# Editing a minibinder against the C. elegans von Hippel-Lindau homolog

The starting design is a 70-residue minibinder that lays two helices against the von Hippel-Lindau tumor suppressor homolog of Caenorhabditis elegans. Every structure and every effect on binding described here is computed, not measured.

Target sequence: MSDGSMDDDGRLFPDLGSSTHDNREIRVRFLNRCAYPVDVFWLNPSKQPTKYGTLAQKKYLDIKTFKDHPWVARRSFDGCKVLVNEKEVFWPEPAPRMNLIVRNHCVITMKVQSLREIAGRSFLRHNPTEVPNKIKGLPRELQFEVKHFLDRKQEYSEIVCRSIPPPGPQRPQQ

Starting binder: GEEEKKEIKRLKQILIALIYMIISMGLDKTPEGKKLYGPIARILKEGEDDLELIRETVAGAAELVKKALQ

From the binder's first helix, I16, I19, Y20 and I23 cover a largely nonpolar stretch of target helix that includes L115, A119 and F123, while binder K12 and Q13 meet target H126. From the second helix, Y37, I40 and L44 gather around target L115 and I118, and binder K45 and E46 reach the target loop carrying M110 and Q113. Each round edits the incumbent, the best design so far, and is judged against it.

## Round 1: I to D at position 23

Binder I23, in the first helix, rests against target L115 and R116. With aspartate there, the design ranks far worse. No reliable bound arrangement emerges, so contacts cannot explain the result, though placing a charge beside a leucine may be costly in this setting.

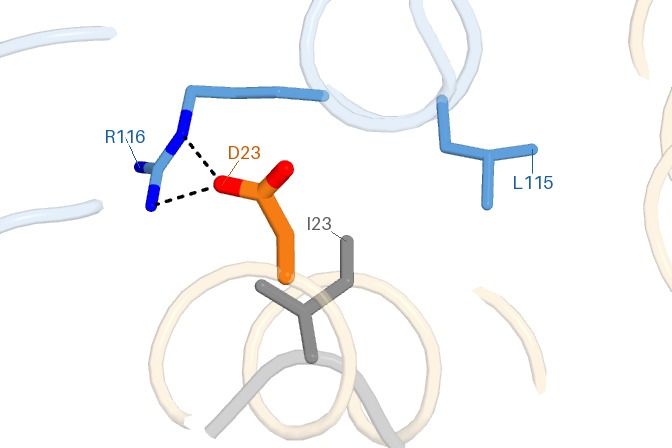
I to D at position 23, with the old side chain in gray, the new one in orange, and target L115 and R116 in blue. Only one of the repeated predictions is pictured each time, with dashes for its possible hydrogen bonds; the text counts only contacts that most of the models share.

## Round 2: K to N at position 12, I to Y at position 16, E to Y at position 46

Binder K12 touches target H126, binder I16 lies against target S122, F123 and H126, and binder E46 meets target M110. Predicted affinity falls steeply, and the binder's placement is too uncertain to read. A bulky tyrosine might crowd position 16, but the three edits cannot be separated.

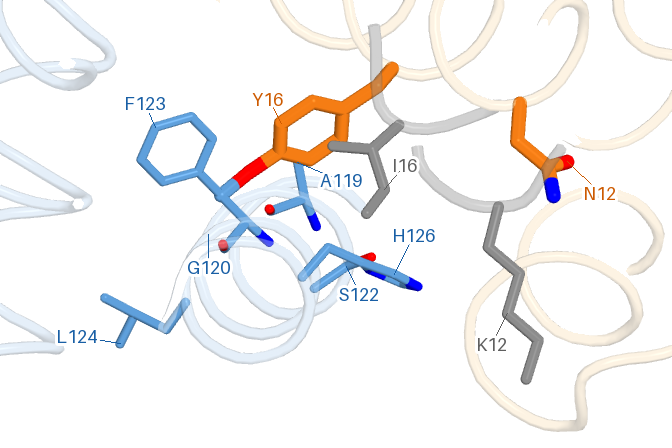
I to Y at position 16 and K to N at position 12, near target S122, F123 and H126.

## Round 3: Q to T at position 13, K to Q at position 45

Binder Q13 hydrogen-bonds to the backbone of target H126, and binder K45 leans on target Q113. The pair ranks slightly better, and both edits enter the incumbent.

T13 has no lasting partner, whereas Q45 touches target M110 and Q113 and hydrogen-bonds to the backbone of K111. A neutral amide suits exposed loop backbone, which makes Q45 a plausible but unproven source of the gain.

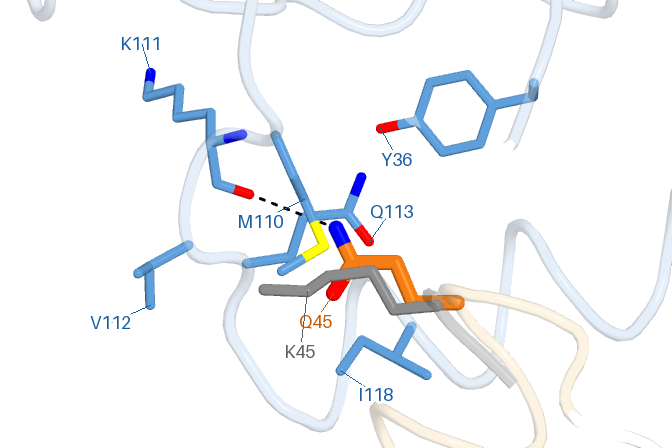
K to Q at position 45, with target M110, K111 and Q113.

## Round 4: Q to D at position 45

Binder Q45 lies along target M110 and Q113, bonded to the K111 backbone. Aspartate is predicted to be harmful.

D45 forms a salt bridge with target R75 and a hydrogen bond with Q113, but gives up M110 and K111. The shorter side chain cannot donate a hydrogen bond, and its new ion pair probably fails to repay the cost of stripping water from a charge.

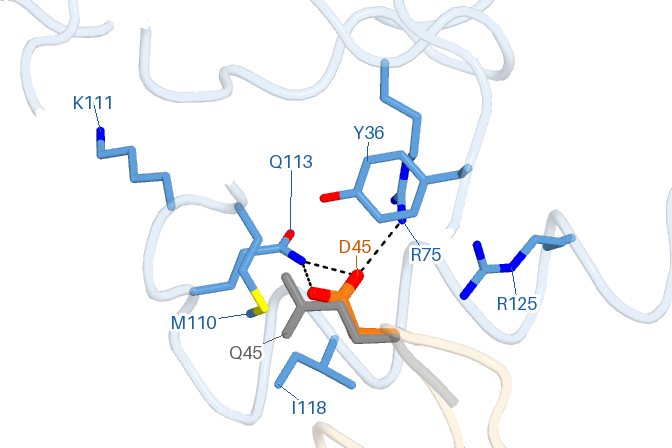
Q to D at position 45, with target R75, M110, K111 and Q113.

## Round 5: I to D at position 23, D to Q at position 28

Binder I23 contacts target L115 and R116, while D28, in a binder loop, only grazes L115. Predicted affinity is essentially unchanged, so the incumbent stays.

D23 keeps both neighbors and forms a salt bridge with target R116, and Q28 settles against target L115. Aspartate at 23 is tolerated here, unlike in round 1, so its effect appears to depend on the rest of the binder, which now differs at positions 13, 28 and 45.

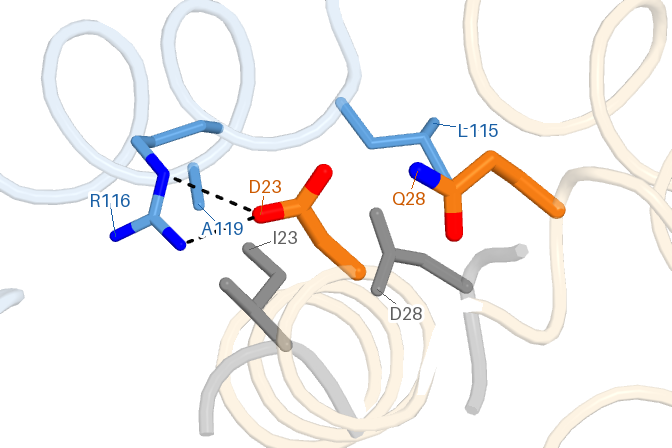
I to D at position 23 and D to Q at position 28, with target L115, R116 and A119.

## Round 6: S to H at position 24, Q to D at position 45

Binder S24, in the first helix, makes no consistent contact, and Q45 holds the target loop at M110, K111 and Q113. This variant is a poorer predicted binder.

H24 hydrogen-bonds to target E141, while D45 again pairs with target R75 and loses the K111 backbone. Round 4 suggests that the aspartate could account for the decline, leaving the histidine's own effect unknown.

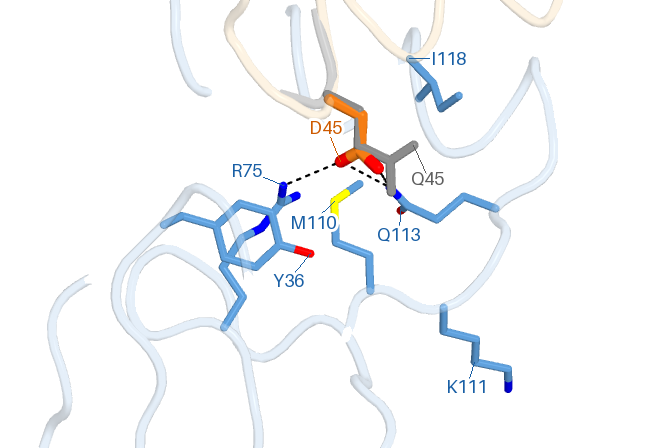
Q to D at position 45, beside target R75, M110 and Q113.

## Round 7: K to N at position 9, Y to E at position 20

In the first helix, binder K9 has no regular partner. Y20 lies against target A119, L138 and L142 and hydrogen-bonds to the G120 backbone. The edited design ranks worse.

N9 is likewise unengaged. E20 touches target L138, P139 and L142 but loses A119 and G120. A carboxylate is probably a poor substitute for an aromatic ring among these nonpolar groups, although it is not tested alone.

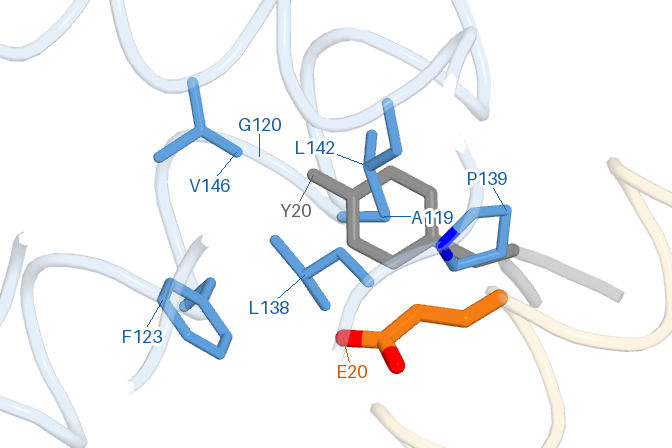
Y to E at position 20, with target A119, G120, L138, P139 and L142.

## Round 8: T to Q at position 13, I to A at position 19, I to D at position 23

Binder T13 has no stable contact, I19 touches target L115 and A119, and I23 touches target L115 and R116. Predicted affinity rises, and all three edits are carried forward.

The restored Q13 hydrogen-bonds to target N127, A19 only skims the surface, and D23 forms its salt bridge with target R116. Binder I22 now reaches target L115. A smaller residue at 19, one helical turn from 23, may let the helix settle so that the ion pair pays off, but the gain belongs to the combination.

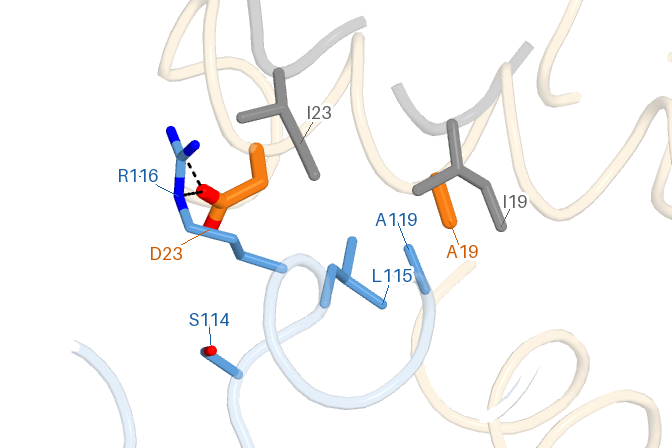
I to D at position 23 and I to A at position 19, with target L115, R116 and A119.

## Round 9: Q to N at position 13, S to W at position 24, I to M at position 40

Binder Q13 bonds to target N127, S24 brushes target R116, and I40, in the second helix, sits against target L115. Together the edits are predicted to be harmful.

N13 and M40 keep their predecessors' partners. W24 lies on target E141, which binder Y20 leaves in favor of target A119 and G120. The large indole may displace the tyrosine, but the contacts identify no single cause.

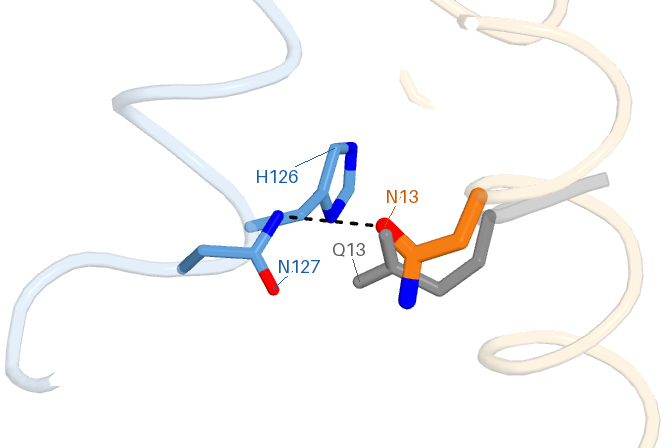
Q to N at position 13, with target H126 and N127.

## Round 10: I to K at position 16

Binder I16 nestles among target A119, S122 and F123. Lysine makes the design a poorer predicted binder.

K16 hydrogen-bonds to target H126 and the S122 backbone but no longer touches A119, and binder Q13 loses target N127. The added polar bonds apparently do not compensate for putting a charge where a compact hydrophobic side chain fits.

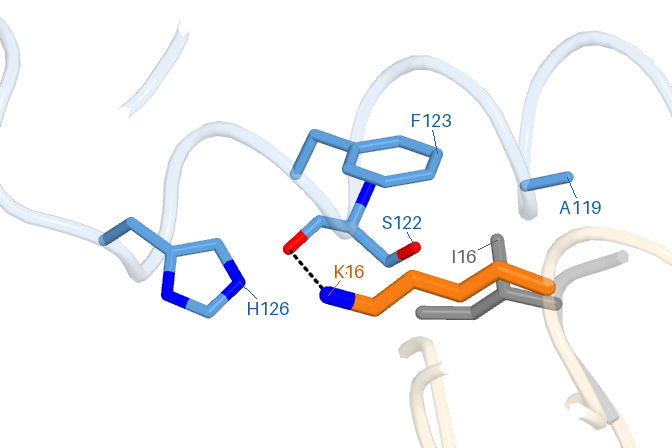
I to K at position 16, with target A119, S122, F123 and H126.

## Round 11: Y to H at position 37

Binder Y37, in the second helix, contacts target V112, Q113, L115 and I118 and hydrogen-bonds to the Q113 backbone. Histidine is predicted to be slightly helpful and joins the incumbent.

H37 preserves that backbone bond and sits against target V112, S114 and L115. Binder Q45 also gains bonds to the backbone of target K111 and Q113. The smaller ring may let this helix fit the loop more closely.

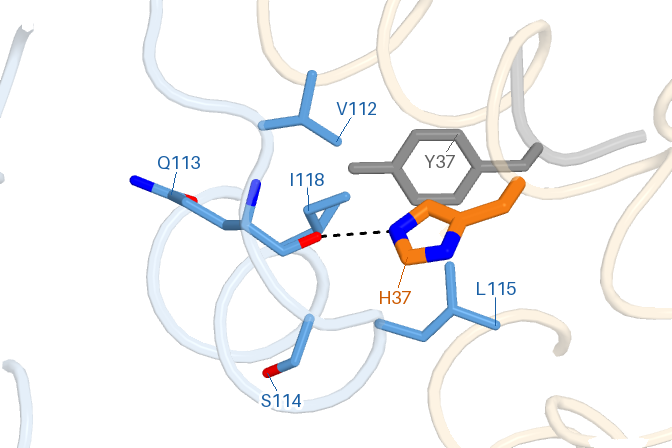
Y to H at position 37, with target V112, Q113, S114, L115 and I118.

## Round 12: Q to M at position 13, H to Y at position 37, Q to D at position 45

Binder Q13 bonds to target N127, while H37 and Q45 both bond to the backbone of the target loop around Q113. With all three replaced, predicted affinity falls.

M13 touches target F123 and N127 without a hydrogen bond, Y37 keeps its backbone bond, and D45 trades the loop backbone for target R75. Earlier single edits favor histidine at 37 and glutamine at 45, so the methionine need not be responsible.

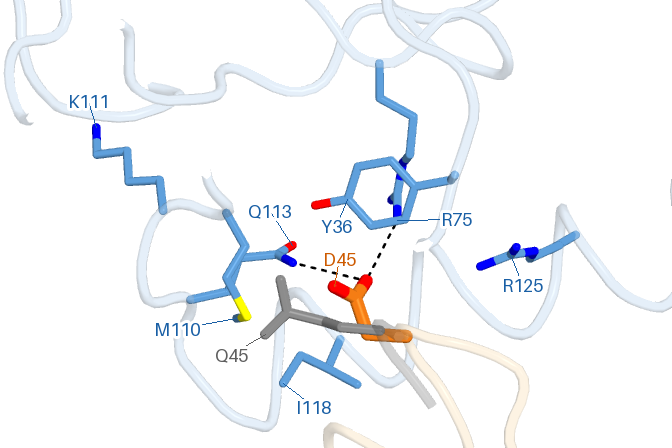
Q to D at position 45, near target R75, K111, Q113 and R125.

## Round 13: D to V at position 23, Q to W at position 45

Binder D23 pairs with target R116. Q45 touches target M110, Q113 and I118 and bonds to the K111 and Q113 backbone. The variant ranks worse.

V23 keeps the same neighbors without the salt bridge. W45 spreads over a broad target patch, including R75, C80 and R121, and hydrogen-bonds to target Y36, but loses the loop backbone bonds. Either loss could matter, and touching more surface does not guarantee a better rank.

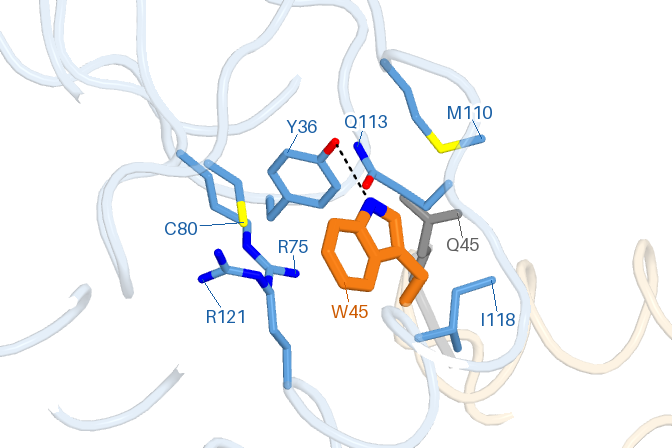
Q to W at position 45, with target Y36, R75, C80, M110 and R121.

## Round 14: D to S at position 23, Q to D at position 45

Binder D23 sits against target L115 and R116, and Q45 holds the target loop. These edits are predicted to be harmful.

S23 stays in contact but cannot form a salt bridge, and D45 turns to target R75 once more. Because aspartate at 45 ranks worse by itself, the serine's contribution is unclear.

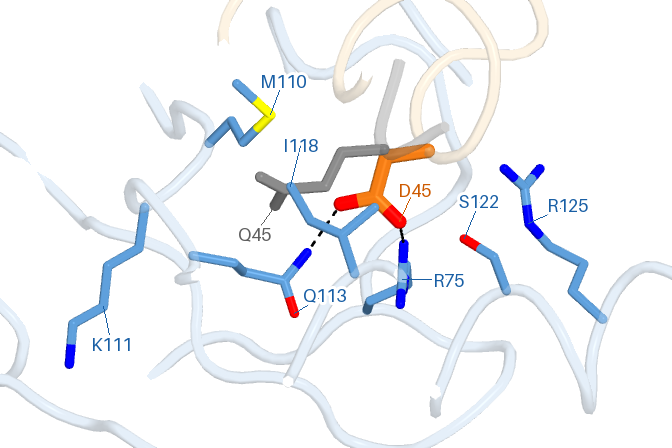
Q to D at position 45, with target R75, M110, Q113 and R125.

## Round 15: D to M at position 28

The binder's loop residue D28 makes only glancing contact with target L115. Methionine is predicted to be harmless but brings no clear gain, and it is not kept.

M28 rests on target L115 while binder D23 loses its own contact there, so the edit may simply exchange one contact for another.

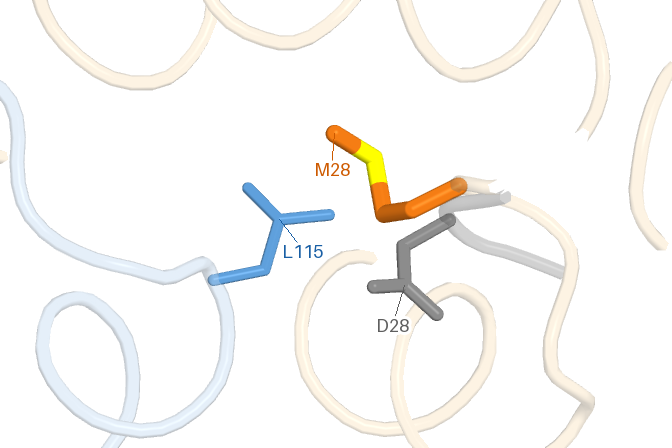
D to M at position 28, beside target L115.

## The final design

The best design is the incumbent from round 11, which ranks far better than the start and has a confidently modelled interface. It carries I to A at position 19, I to D at position 23, Y to H at position 37 and K to Q at position 45.

Final binder: GEEEKKEIKRLKQILIALAYMIDSMGLDKTPEGKKLHGPIARILQEGEDDLELIRETVAGAAELVKKALQ

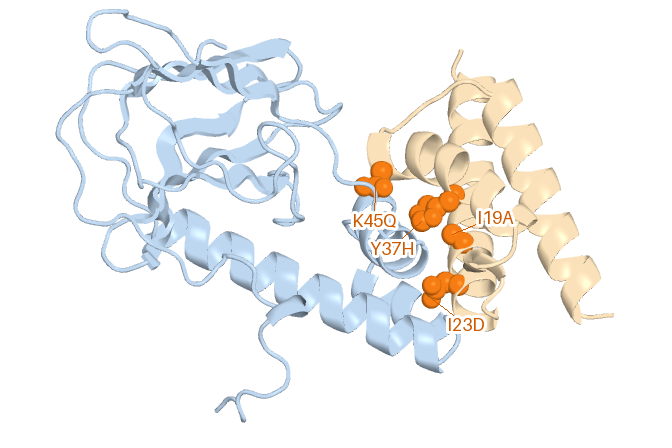
The whole final complex, with the target in pale blue, the binder in pale orange, and the side chains that differ from the start as orange spheres.

## What this target wants from a binder

The predictions favor a nonpolar center with well-placed polar groups around it. Binder I16, I22, I40 and L44 cover the target helix around L115, I118, A119 and F123, and binder Y20 reaches target E141 and L142. Isoleucine is preferred to lysine at 16. Designs with tyrosine at 16 or glutamate at 20 also rank worse, though both carry other edits.

Along the target loop from M110 to S114, the predictions favor side chains that hydrogen-bond to backbone: glutamine at binder position 45 and, by a small margin over tyrosine, histidine at 37. Aspartate at 45 is the clearest thing to avoid, since every design carrying it ranks worse despite its salt bridge.

At binder position 23, aspartate facing target R116 is favored in the company of binder A19, Q13 and Q45, yet strongly disfavored as a lone edit to the start. Loop position 28 appears permissive. On this surface, a new charge is best judged together with its neighbors and with the contacts it displaces.